# Redesigning a minibinder for a LytTr DNA-binding domain-containing protein

Our target was a LytTr DNA-binding domain-containing protein from Paenibacillus.

Target sequence: MLSVTTSQDGGKIEDIHIENIFYMAWEGTIDRSIIYSTEGTYYLPGPVKYWLNAINNMGYKFLHVDRATIINTENVVSVNSIYKEAYFESEITKRSVRCEIVNHRYKSFMEELTVMNPRVVLT

Starting binder: NLLTEEQVISLLEEELEKLAEKAKKSSDKDKLMNEFSSRVSKILEKSGDEDIANEILILAEDLFDMNEAYSEKKGDEFMDKVKEVFQ

Modelled complex:
Amino acid sequence: MLSVTTSQDGGKIEDIHIENIFYMAWEGTIDRSIIYSTEGTYYLPGPVKYWLNAINNMGYKFLHVDRATIINTENVVSVNSIYKEAYFESEITKRSVRCEIVNHRYKSFMEELTVMNPRVVLT
Amino acid sequence: NLLTEEQVISLLEEELEKLAEKAKKSSDKDKLMNEFSSRVSKILEKSGDEDIANEILILAEDLFDMNEAYSEKKGDEFMDKVKEVFQ
């Protein structure tokens, strides 16, 4: 469980399941990390580097996809090697959640991802 | 044309000096670190070895977090690790 807020200015405090998180991204214009999950979009103070360490110390397997974004590797279903995008469901549409892996991290990311989540489909 | 290892190291040292000076004056750490990372990436494109370039760029991103203040210790650590990558 992770205590988060419903808006960038606070809103309400809610507890969410970390296992339901797709990815988290730091947004400098609002000074918040944004959480994208099956339960909705939520907010935390502090950068994703801080939250990566805290979450993985609890036994989860999050990885950087770029300096400002971390992905929950256990929720990744597939990665498109042409677009360098991770998807969290098998039937992909225009509205499917996706997370881009920056070019300079792609090789190392894929090496770690396949160890952490051997079920991932590579396309 | 490609840069030699010594030229890459020298240019990265110059960018660190610029970062150190800008960090004394700037309140916008995100912008400062994005500009630094972009300059480092452009230098590394000229290195001729994509794996080395990517490794050094990841080092820069990990050592110079946009929410942490620049320190001379981090600058020295970065250059030490850069030299190790070239070995």

Every structure and binding effect here came from computation, and none was measured.

## D30F/N67F

Against the template, meaning the best design so far and at this point the starting binder, the D30F/N67F variant lost heavily on predicted affinity. Binder D30, in helix 2, had grazed target W26, G28 and R67, while the binder's loop residue N67 had rested on target W26 and P47. With two phenylalanines, the binder could not be placed reliably. Perhaps a ring was too bulky, but we could not tell which.

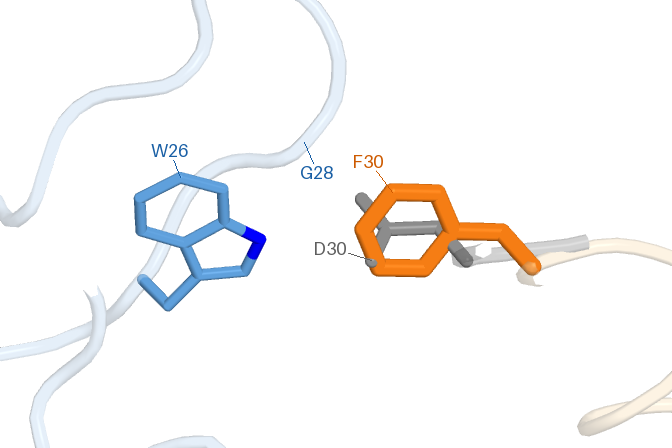
D30F near target W26 and G28, with the old side chain in gray, the new one in orange and target residues in blue. Here and below, any dashes link polar atoms that lie close in one sampled model; the discussion ignores those that don't recur across predictions.

## D30H/M66E

In silico, the D30H/M66E variant's affinity declined relative to the template. In the binder's loop, M66 had nestled against target W26, R67 and A68. Glutamate kept W26 and formed a salt bridge with R67, but gave up A68, and binder H30 found no stable partner. Hydrogen bonds to target R67 and K49 also disappeared elsewhere. The new charge pair apparently did not repay these losses.

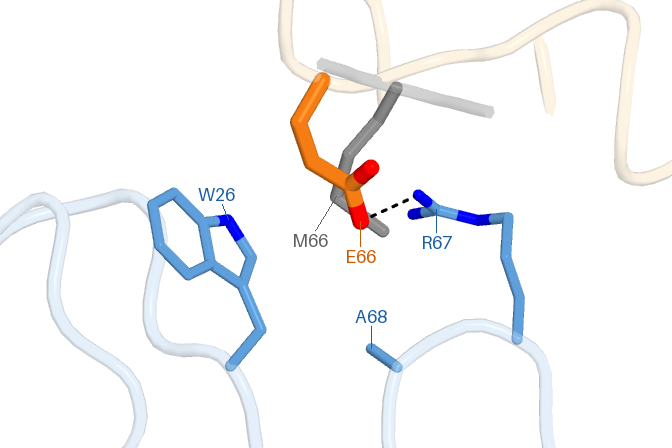
M66E beside target W26, R67 and A68.

## S37W/L57A

Next came S37W/L57A, and binding dropped, according to the model. Binder S37, in helix 2, had made no lasting contact, whereas L57, in helix 3, had leaned on target H104. The variant's placement was uncertain. Alanine may have removed useful packing, or tryptophan may have crowded the interface.

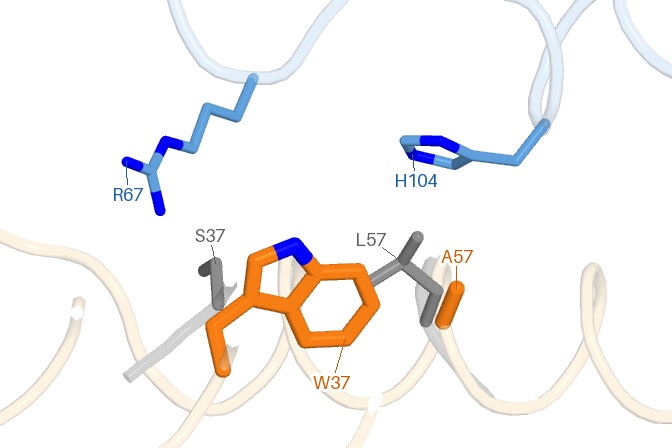
L57A and S37W with target R67 and H104.

## I58Y

I58Y was predicted to weaken binding sharply. Binder I58, in helix 3, had sat against H104 and R105 on a target helix, and with tyrosine no dependable binding arrangement emerged. This change came alone, so we could blame it directly. The likely reason was that a space suited to isoleucine could not take a long aromatic side chain.

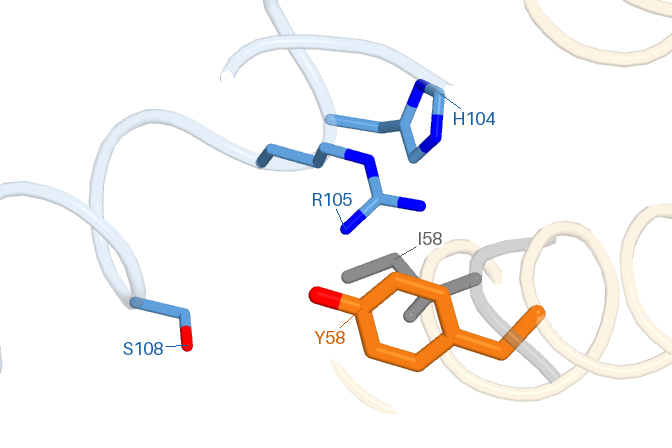
I58Y near target H104, R105 and S108.

## M66N

Against the template, the M66N variant lost on computed affinity. The binder's methionine had spanned target W26, R67 and A68, and the asparagine variant had no trustworthy bound structure. Asparagine, shorter and more polar, probably could not cover the same patch.

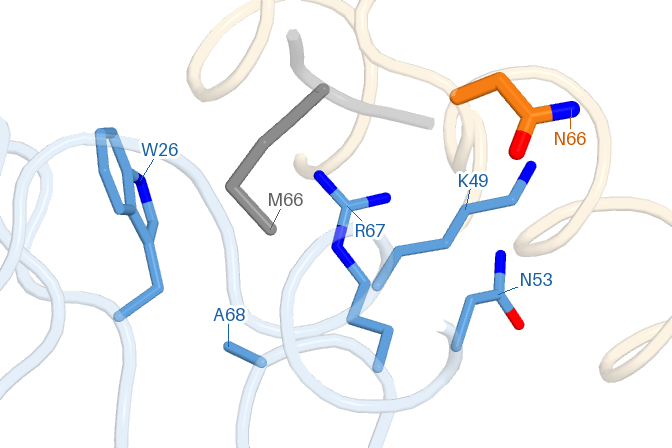
M66N, laid onto the earlier design's pose, with target W26, K49, N53, R67 and A68.

## D51E/N54S

In silico, the D51E/N54S variant's affinity fell far below the template's. On binder helix 3, D51 had formed a salt bridge with target K107, and N54 had touched target H104. The first change kept the charge and the second stayed polar, yet the model could no longer settle the binder. Side-chain length may have mattered at either site.

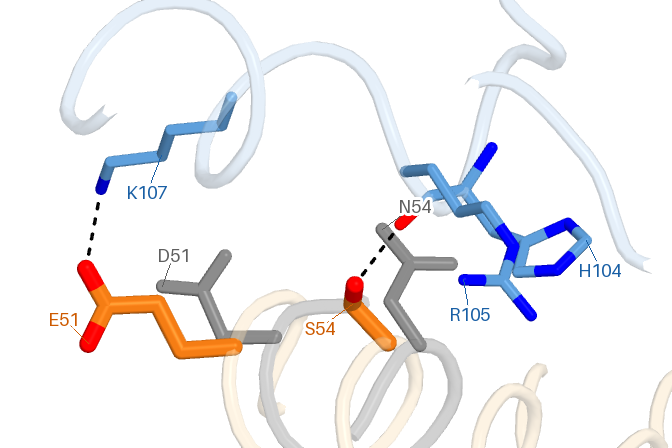
N54S and D51E with target H104, R105 and K107.

## M33Y

With M33Y, binding to the target rose, according to the model. Binder M33, in helix 2, had only brushed target R67, but tyrosine lay against it, plausibly because an aromatic ring suits arginine's flat, positive end. That arginine also gained a salt bridge from binder D30 and a hydrogen bond from the backbone of binder F64.

In exchange, binder N34 and D62 lost their hydrogen bonds to target R67 and K49, and binder E61 stopped packing against target H104. This variant became the template.

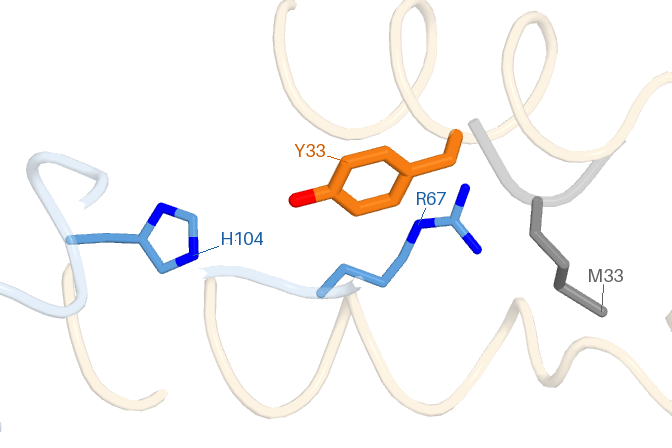
M33Y beside target R67 and H104.

## K29A/N54V

K29A/N54V weakened predicted binding. Binder position 29, in helix 2, skimmed target R67 before and after, but valine at 54 kept little of asparagine's contact with target H104. The salt bridge from binder D51 to target K107 also went, although contacts with target K49 and A68 were gained. That cast suspicion on N54V without isolating it.

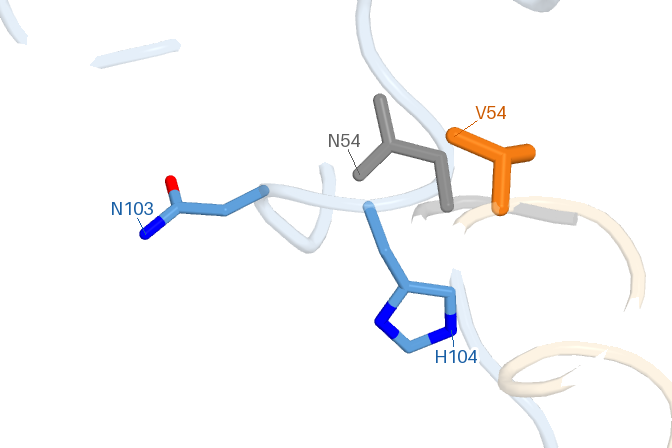
N54V near target N103 and H104.

## K29P/F64I

Against the template, the K29P/F64I variant won on predicted affinity. The local contacts did not explain why: binder P29 still hardly reached target R67, and I64, in the loop, kept the backbone hydrogen bond to it.

The gains lay elsewhere, with binder E61 packing against target R105, binder D62 pairing with target K49, and binder M66 reaching target A68. The binder may have seated itself a little differently. Both changes joined M33Y in the template.

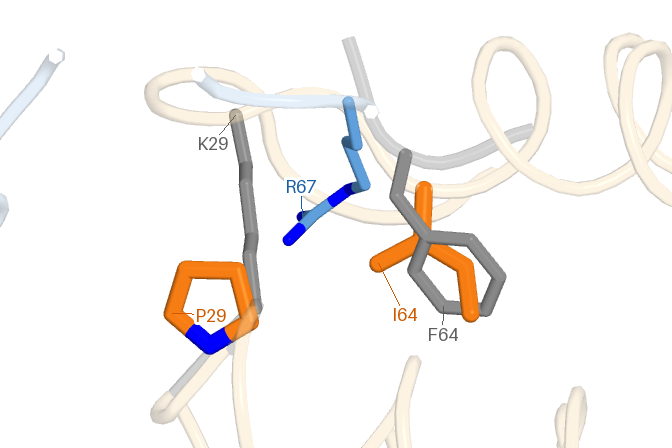
F64I and K29P with target R67.

## Y33M

In silico, the Y33M variant's affinity declined relative to the template. The restored methionine did lie against target R67 this time. However, binder E61 shifted its packing from target R105 to H104, and target K49 traded its salt bridge with binder D62 for contact with binder D65. Tyrosine had now been favored in both directions, suggesting that its ring offered more than simple contact.

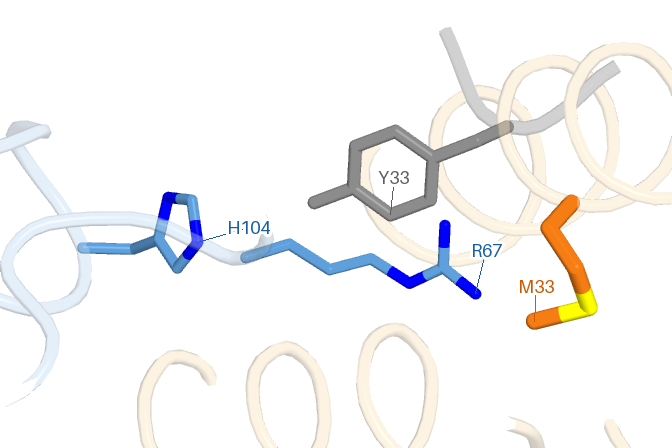
Y33M beside target R67 and H104.

## N54T/D62W

When N54T/D62W was tried, modelled binding dropped steeply. Binder N54 had rested on target H104, and D62, in the same helix, had paired with target K49. The variant gave no reliable complex. Putting a bulky neutral ring where an acid had faced a lysine was a plausible cause, though the branched threonine could also have hurt.

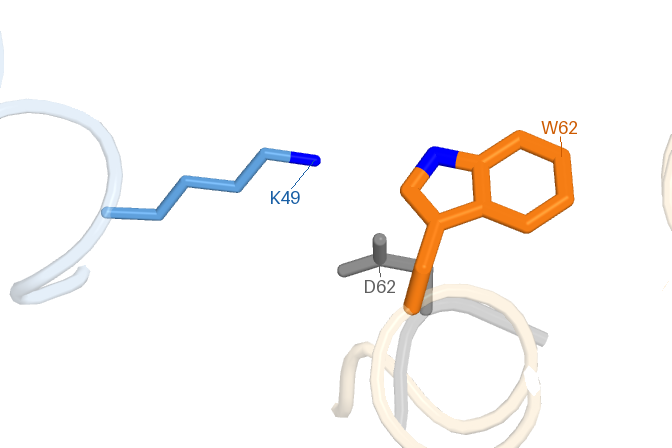
D62W near target K49.

## L57H

L57H was predicted to weaken binding. Histidine at binder position 57 met target H104 just as leucine had, while binder E61 moved its packing from target R105 to H104. A nonpolar leucine may simply have been a better neighbor for the target's ring than a second, polar histidine.

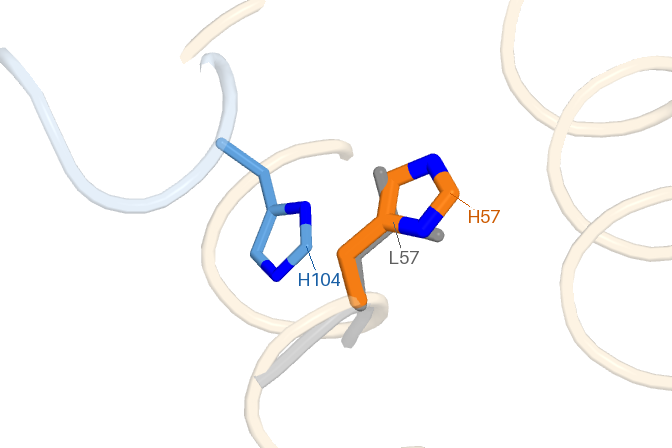
L57H beside target H104.

## N54Q/I64M

Against the template, the N54Q/I64M variant lost by a wide margin on computed affinity. Binder Q54 still lay against target H104, and M64 retained the backbone hydrogen bond to target R67. Only the packing of binder E61 against target R105 vanished, so the contacts left the size of this loss unexplained.

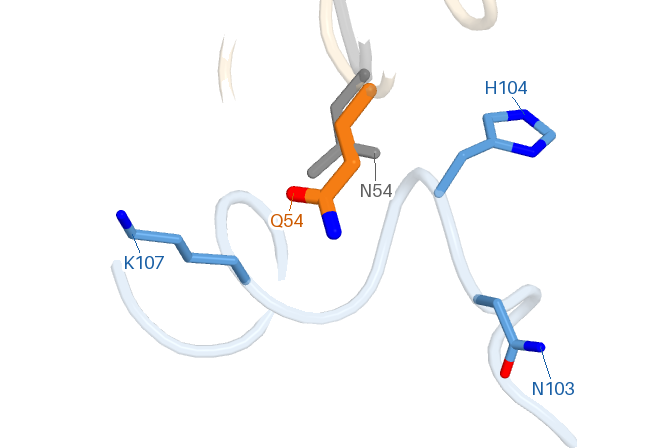
N54Q with target N103, H104 and K107.

## M66Q/N67T

In silico, the M66Q/N67T variant's affinity improved over the template. Binder Q66 preserved methionine's contacts with target W26, R67 and A68, though not P47. Next door, binder N67 had by now only grazed target P47, and threonine settled against both P47 and W26.

Glutamine has roughly methionine's reach, and threonine's methyl group could suit those two rings. Neither change could be credited alone, and both entered the template.

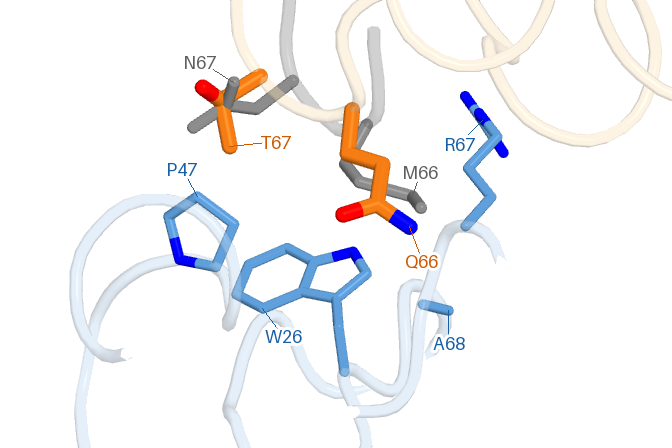
M66Q and N67T with target W26, P47, R67 and A68.

## Q66Y

With Q66Y, binding dropped, according to the model. Tyrosine touched the same target residues as glutamine and even added a hydrogen bond to target R67, but binder T67 lost its hold on target W26. The larger ring may have made its own contacts at its neighbor's expense.

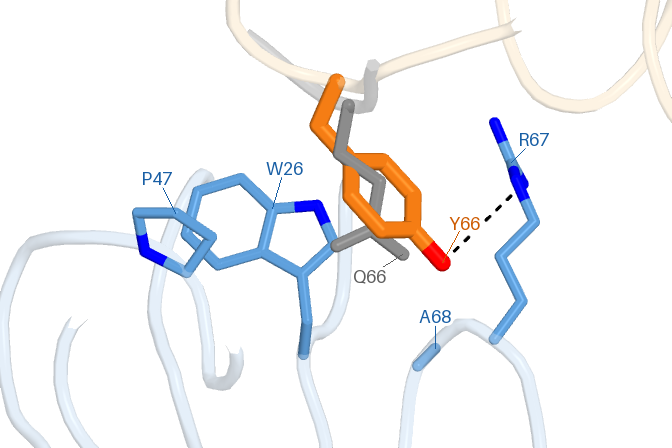
Q66Y among target W26, P47, R67 and A68.

## Q66D

Q66D weakened predicted binding. The binder's new aspartate stayed on target W26 and formed a salt bridge with target R67, but no longer packed against R67 or A68. Binder T67 also came away from target W26. As with glutamate earlier, a charge pair seemed a poor substitute for covering the patch.

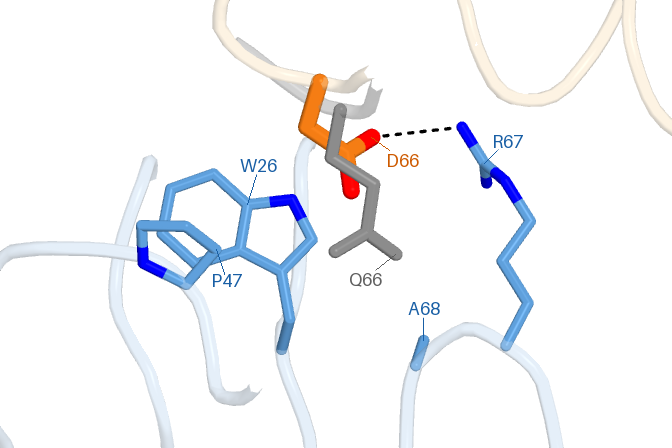
Q66D among target W26, P47, R67 and A68.

## The design with K29P/M33Y/F64I/M66Q/N67T

The best design overall carried these five changes, and its predicted binding was far better than the starting binder's, with a confidently modelled interface.

Final binder: NLLTEEQVISLLEEELEKLAEKAKKSSDPDKLYNEFSSRVSKILEKSGDEDIANEILILAEDLIDQTEAYSEKKGDEFMDKVKEVFQ

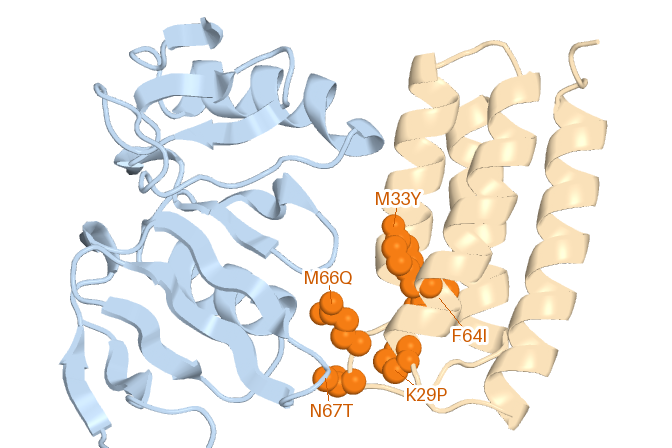
The whole final complex, with the target in pale blue, the binder in pale orange and side chains that differ from the start as orange spheres.

So what did this target want? Around target R67, the predictions favored a tyrosine at binder position 33, accompanied by a salt bridge from D30 and a backbone hydrogen bond from position 64. Isoleucine there was favored together with proline at 29. Over target W26, P47 and A68, they favored a neutral, flexible side chain of glutamine's length at binder position 66, paired with threonine at 67.

Along the target helix, they favored leaving binder helix 3 as it began. Its acids D51 and E61 paired with target K107 and R105, and E61 also hydrogen-bonded to target H104. Binder N54 and the aliphatic L57 lay against that histidine, with binder I58 against target R105.

The predictions argued against tyrosine at binder position 58, histidine at 57, and short, acidic or aromatic side chains at 66. Every variant that replaced binder D30, D51, N54 or D62 also fared worse, though always with a second change present. Above all, they disfavored gaining a salt bridge or hydrogen bond at binder position 66 at the cost of the packing around it.